Side-chain preferences of a minibinder against an AraC-type domain

The surface covered by this 66-residue minibinder consists of an exposed strand near the target's N-terminus, an adjoining patch of aromatic and aliphatic side chains, and the loops that border them. It belongs to an AraC-type arabinose-binding/dimerisation domain-containing protein from Actinomycetes. All structures and changes in binding described here come from computation, not from experiment.

Target sequence: MWKLTMGEAQLNAEYGIHIGRWSQYAGLHTLPFDAMWCRVPANSFTTPDRHPEFELAVVVGGDAKFTVDGDVVAAPAGTAMLLTPGEEHVIHAGTEPVSILSIYWLPEESPAAPDTSDRGEPLR

Starting binder sequence: NDVEIRISRRGDILTFVFILPEDGIEYRRELHYDESLDRRSEEGRRKFAELMAGIAAVFAEFAALQ

The binder's first strand pairs with the target's, backbone to backbone, through hydrogen bonds from Ile5 to target Leu4 and from Ile7 to target Trp2. Its helix lies across target Pro32, Phe33, Leu101, Ile103 and Trp105. Each variant is made from the baseline, the best design so far, and its edits are kept only if it improves on that design. Residues are the binder's unless assigned to the target.

N1P+R9K+A49R outperforms the starting design in silico and becomes the baseline. Ala49 had no stable partner, whereas the long, positively charged Arg49 forms a salt bridge with target Glu108. Pro1 and Lys9 make no lasting contact, so the charge pair is a plausible cause, although it is not tested alone.

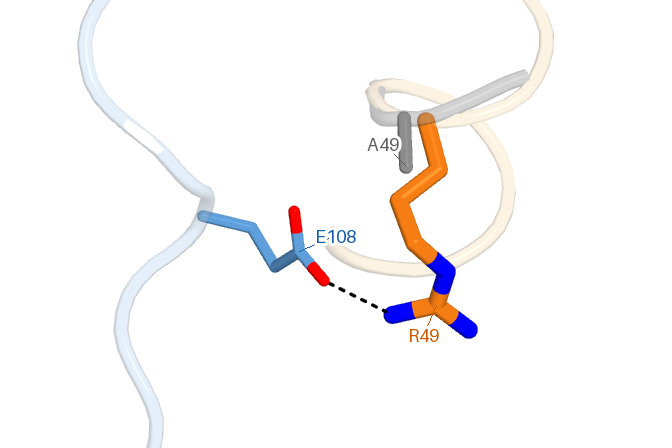
A49R beside target Glu108, with the old side chain in gray, the new one in orange and the target residue in blue. Here and below, any dashes link polar atoms that lie close in one sampled model; a bond that most other predictions lack is treated as absent in the text.

With I7L+Y33G+F48G, computed binding goes down. Ile7 touched target Trp2, Leu4, Trp22 and Leu31, while the differently branched leucine keeps the strand pairing but reaches only target Trp2. The glycines give up the contacts of Tyr33 with target Thr30 and Pro32 and of Phe48 with target Trp105. Any of these losses could contribute.

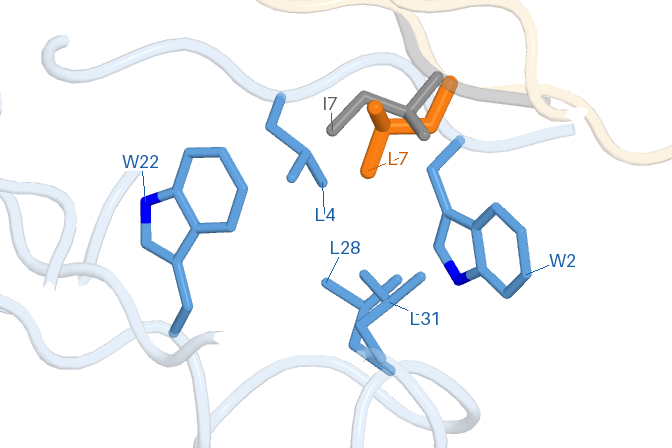
I7L among target Trp2, Leu4, Trp22, Leu28 and Leu31.

R45V+M52V+Q66N is predicted to be severely damaging. Met52 spanned target Pro32, Phe33 and Trp105, and the shorter valine retains only the tryptophan. Val45 loses a hydrogen bond to the backbone of target Glu109, and Asn66 largely withdraws from target Val60. Valine's low helix propensity may compound the thinner packing.

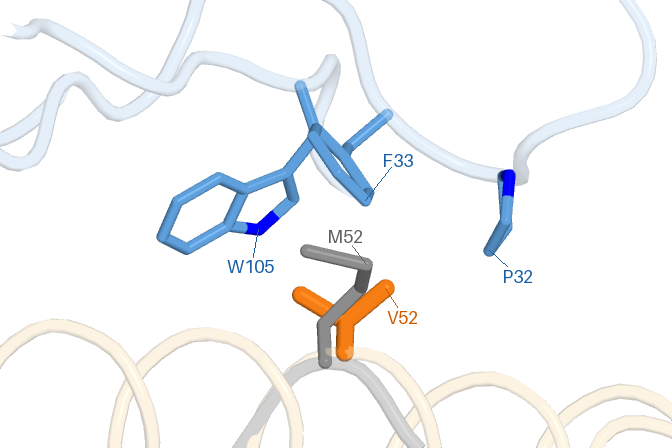
M52V with target Pro32, Phe33 and Trp105.

D2S+E4N underperforms in silico. Ser2 lacks the hydrogen bond from Asp2 to the backbone of target Gly7. Asn4 hydrogen-bonds to target Thr5 but no longer lies against target Lys3 as Glu4 did. New backbone pairing between Val3 and target Met6 apparently does not compensate.

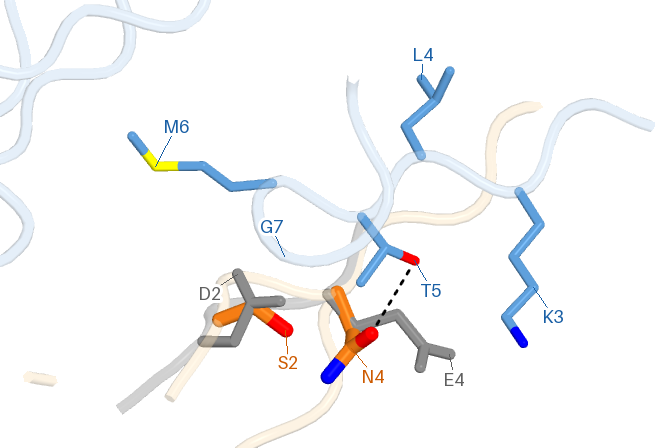
E4N and D2S along the target segment from Lys3 to Gly7.

D2T+R39F+F48L leaves computed binding about level. The binder shifts, and Leu48 keeps the former phenylalanine's contact with target Trp105 while adding target Pro32, which suggests that an aliphatic side chain can serve here. Neither Thr2 nor Phe39 holds a contact, so gains and losses may cancel.

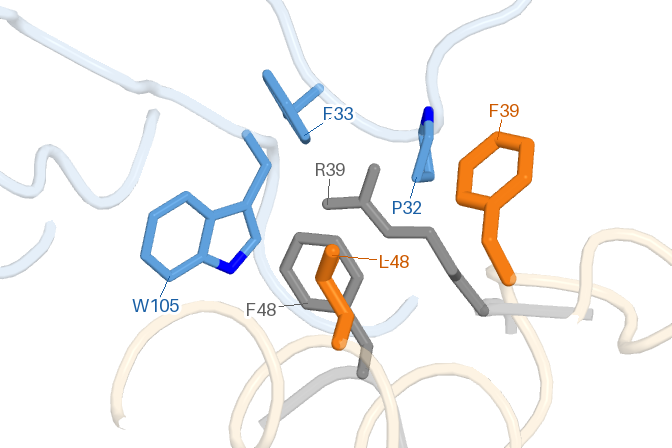
F48L and R39F with target Pro32, Phe33 and Trp105, the old binder superimposed on the new pose.

Computed binding falls with D2S+S8W+Y33W. Trp33 spreads over target Thr30, Leu31 and Pro32 but loses the tyrosine's hydrogen bond to that loop's backbone. Ser2 again forfeits the bond to target Gly7, and Trp8 meets only target Met1, as serine did. Extra bulk seems a poor substitute for these polar contacts.

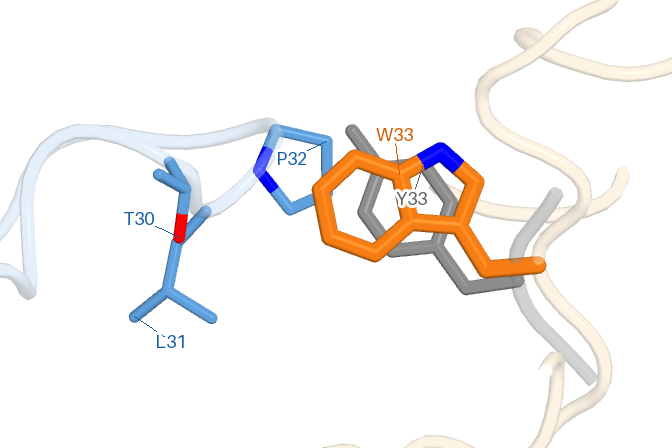
Y33W against target Thr30, Leu31 and Pro32.

S8I+R40K+R49Y is predicted to be damaging. Tyr49 rests on target Trp105 and hydrogen-bonds to target Glu108, but a neutral ring cannot reproduce the salt bridge, which may explain the decline. Ile8 keeps the contact with target Met1, and Lys40 loses a marginal one with target Glu109.

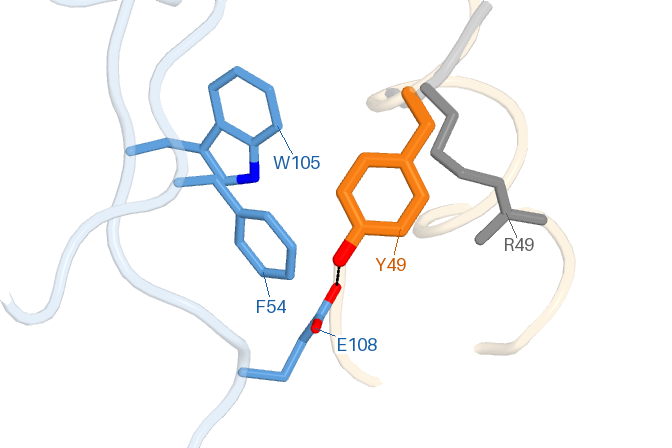
R49Y with target Phe54, Trp105 and Glu108, the old binder superimposed on the new pose.

E35K+R40W+F59R underperforms by a wide margin in silico. The binder can no longer be placed reliably, so its new contacts are unknown. Glu35 and Arg40 only grazed the target, whereas Phe59 sat among target Phe33, Leu101 and Ile103. The cost of burying a charge in that nonpolar patch is the likeliest explanation.

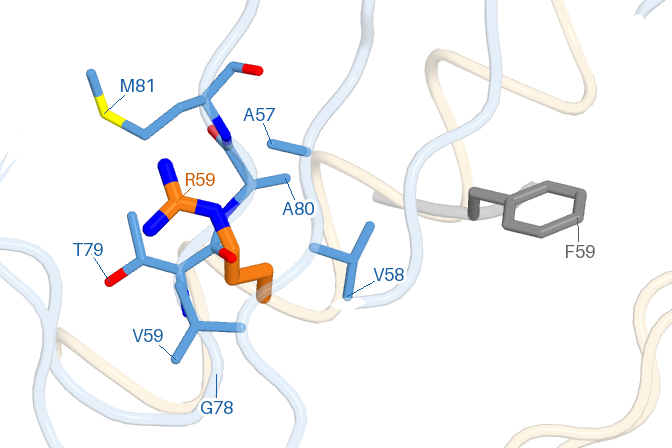
F59R near target Ala57 to Val59 and Gly78 to Met81, the variant superimposed on the earlier design's pose.

With D2N+D38S+M52L, computed binding goes up, and this variant becomes the baseline. Leu52 keeps target Trp105 and exchanges the methionine's contacts with target Pro32 and Phe33 for target Leu56. The binder resettles, bringing Pro1 onto target Val60, Ile5 onto target Trp37 and Ile7 onto target Leu28, while Arg49 leaves target Glu108. Asn2 and Ser38 have no stable partners. The gain may reflect better hydrophobic packing overall, and no single edit can claim it.

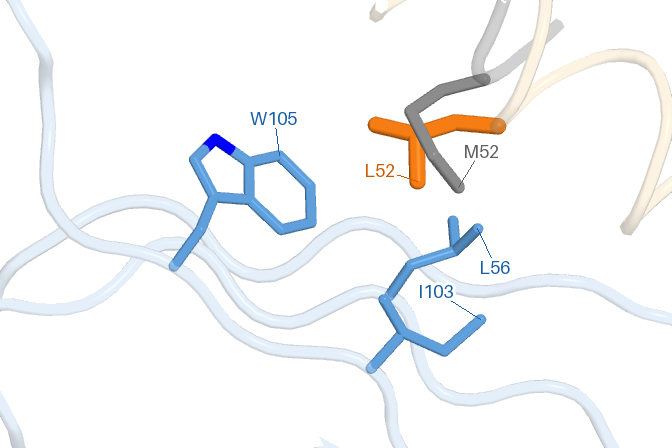
M52L with target Leu56, Ile103 and Trp105, the old binder superimposed on the new pose.

E4H+I5Y sends computed binding sharply down. Ile5 paired with target Leu4 and fitted against target Trp22 and Trp37, but Tyr5 lies against target Trp37 and Val60 in a displaced binder. His4 loses target Lys3 and Thr5, and the backbone pairing at both positions 5 and 7 disappears. The aromatic ring may be too large to fit while the strands stay paired.

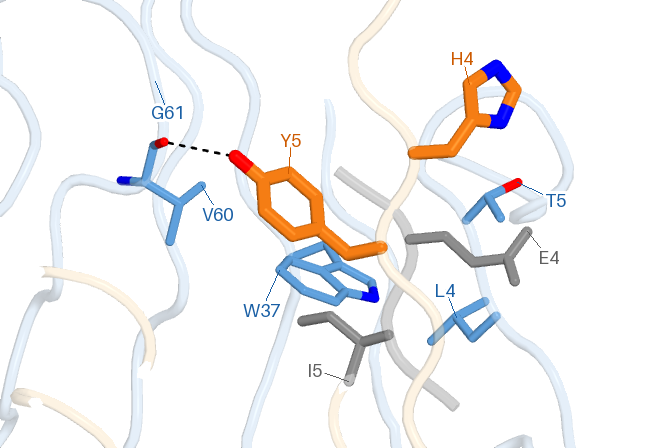
I5Y and E4H with target Leu4, Thr5, Trp37, Val60 and Gly61, the old binder superimposed on the new pose.

P1N+K9R+L52M, which restores three starting residues, is predicted to be strongly damaging. Asn1 loses the proline's nonpolar contact with target Val60, and Arg9 finds no steady partner. As the binder moves, Met52 returns from target Leu56 to target Pro32 and Phe33, and Ile7 leaves target Leu28. The salt bridge from Arg49 to target Glu108 reappears but evidently cannot offset these changes.

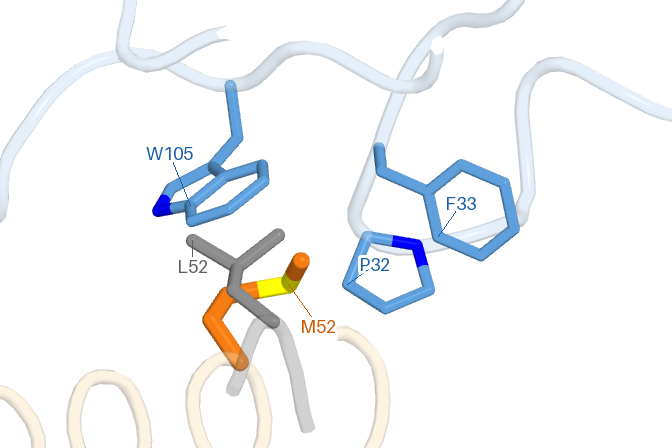
L52M with target Pro32, Phe33 and Trp105, the old binder superimposed on the new pose.

R6W+S8I+R39M is predicted to be tolerated, without gain. Trp6 and Ile8 stay against target Met1, and the tryptophan adds target Lys3. Met39 surrenders the arginine's salt bridge with target Glu108 and its hydrogen bond to the backbone of target Pro32. Either these exposed polar contacts matter little or the added packing balances them.

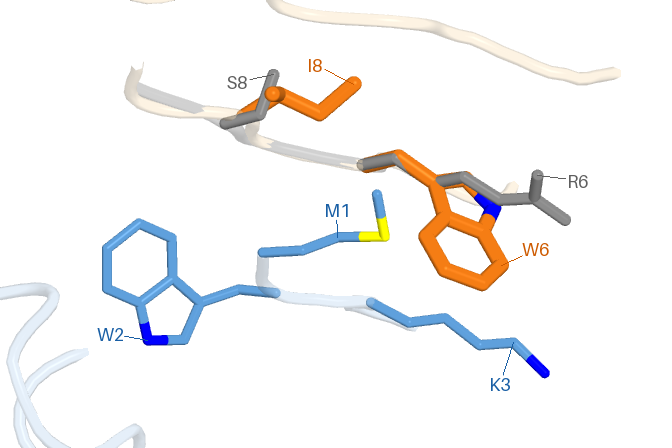
R6W and S8I beside target Met1, Trp2 and Lys3.

For K9H+I55Y, computed binding drops steeply. No dependable arrangement of the complex emerges. Lys9 only brushed target Thr30, but Ile55 was seated against target Phe33 and Ile103, where a longer ring with a polar tip probably has too little room.

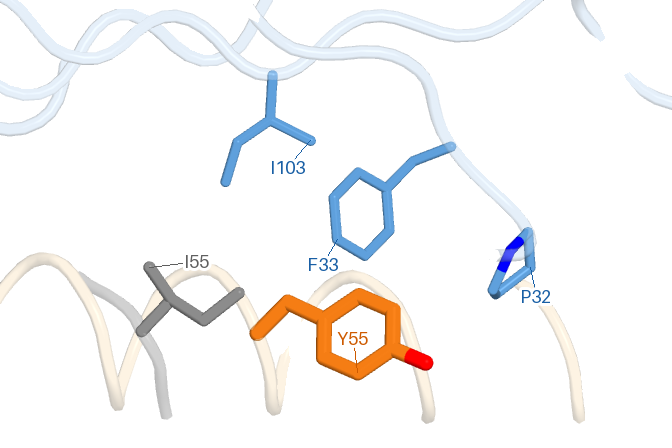
I55Y with target Pro32, Phe33 and Ile103.

E4L+E35M performs much like the baseline in silico. Leu4 lies against target Lys3 and Thr5 just as glutamate did, suggesting that this position does not require a negative charge. Met35 turns a glancing contact with target Pro32 into a fuller one, with no evident benefit.

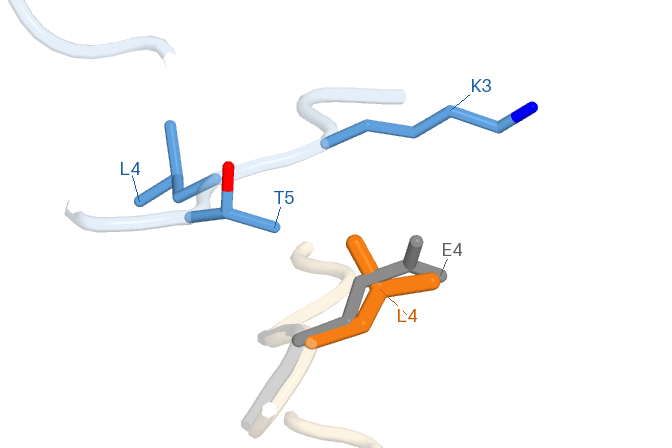
E4L alongside target Lys3, Leu4 and Thr5.

L14G+F16V+F48I makes little difference to computed binding. Gly14 and Val16 abandon the contacts that their larger predecessors made across target Leu31, Pro32 and Phe33, and Ile48 keeps only target Pro32. New contacts appear elsewhere, including Ile5 with target Leu4, but they do not clearly explain why so much lost packing is tolerated.

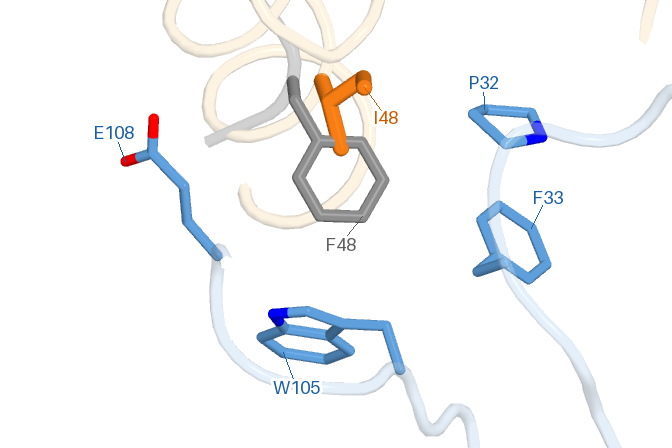
F48I with target Pro32, Phe33, Trp105 and Glu108.

R29K+E35L+L52M is predicted to be neutral. Lys29 has no stable target contact, and Leu35 skims the target much as glutamate did. Here Met52 retains target Leu56 and Trp105 and adds target Phe33 and Ile103. Methionine can therefore suit this site, and it is unlikely to account alone for the result of P1N+K9R+L52M.

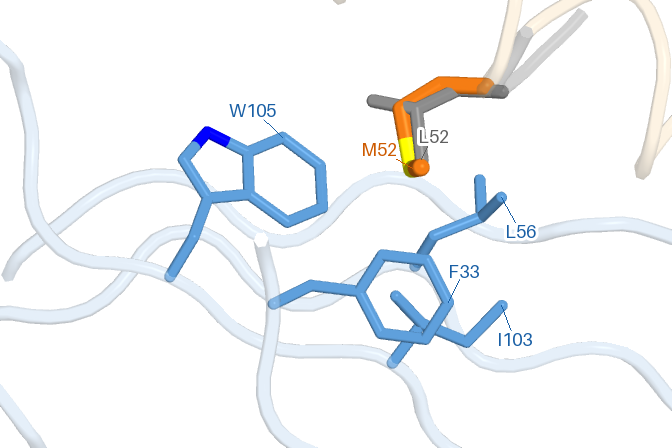
L52M among target Phe33, Leu56, Ile103 and Trp105.

P21S+E35L is predicted to be advantageous, and both edits are kept. Position 21 has no steady target contact before or after, and Leu35 only grazes target Thr30 and Pro32, so their own contacts do not explain the gain. The effect may be indirect, since Val3 now pairs with the backbone of target Met6 and nestles against target Met6 and Trp37.

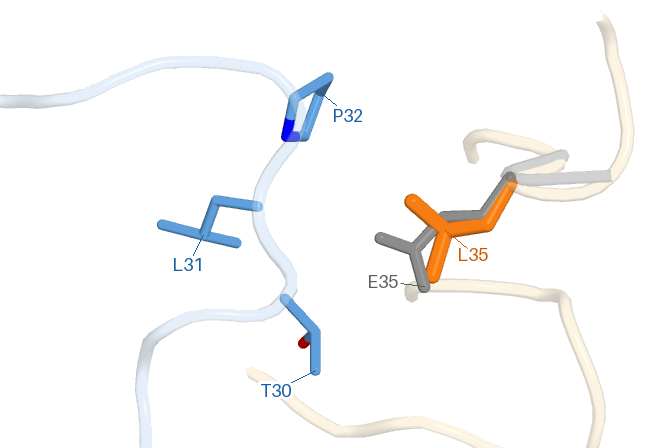
E35L beside target Thr30, Leu31 and Pro32.

This variant is the best overall. It carries N1P+D2N+R9K+P21S+E35L+D38S+A49R+M52L, far outperforms the starting design in silico and has a confidently modelled interface.

Final binder sequence: PNVEIRISKRGDILTFVFILSEDGIEYRRELHYDLSLSRRSEEGRRKFRELLAGIAAVFAEFAALQ

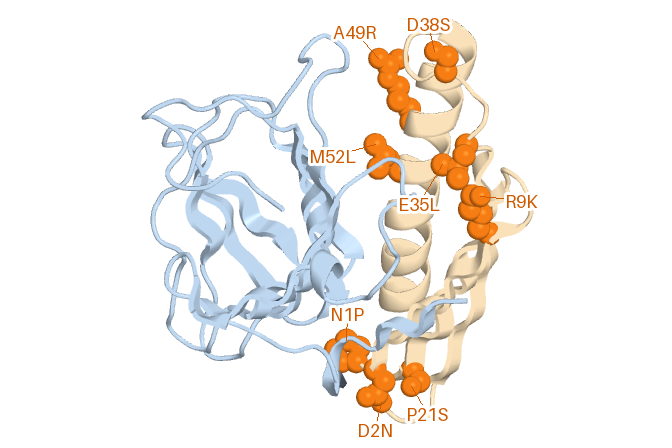
The whole final complex, with the target in pale blue, the binder in pale orange and the side chains that differ from the start as orange spheres.

Against this target, the predictions favor a paired strand backed by a hydrophobic helix face. On the strand, Val3, Ile5 and Ile7 bond to the backbones of target Met6, Leu4 and Trp2, and their compact, β-branched side chains meet the nearby tryptophans and leucines. Pro1 covers target Val60, and position 4 accepts glutamate or leucine. On the helix, the favored residues are leucine or methionine at 52, reaching target Leu56 and Trp105, isoleucine at 55 against target Phe33 and Ile103, and phenylalanine at 59 against target Val58, Val60 and Leu101. Position 48 accepts several sizeable nonpolar side chains, while salt bridges to target Glu108 appear helpful in some settings and dispensable in others.

Because every variant combines edits, what to avoid remains an inference. The predictions argue against tyrosine at 5 or 55, a charge at 59, a short side chain at 52, and changes that strip the packing around Ile7 or break the pairing of the strands.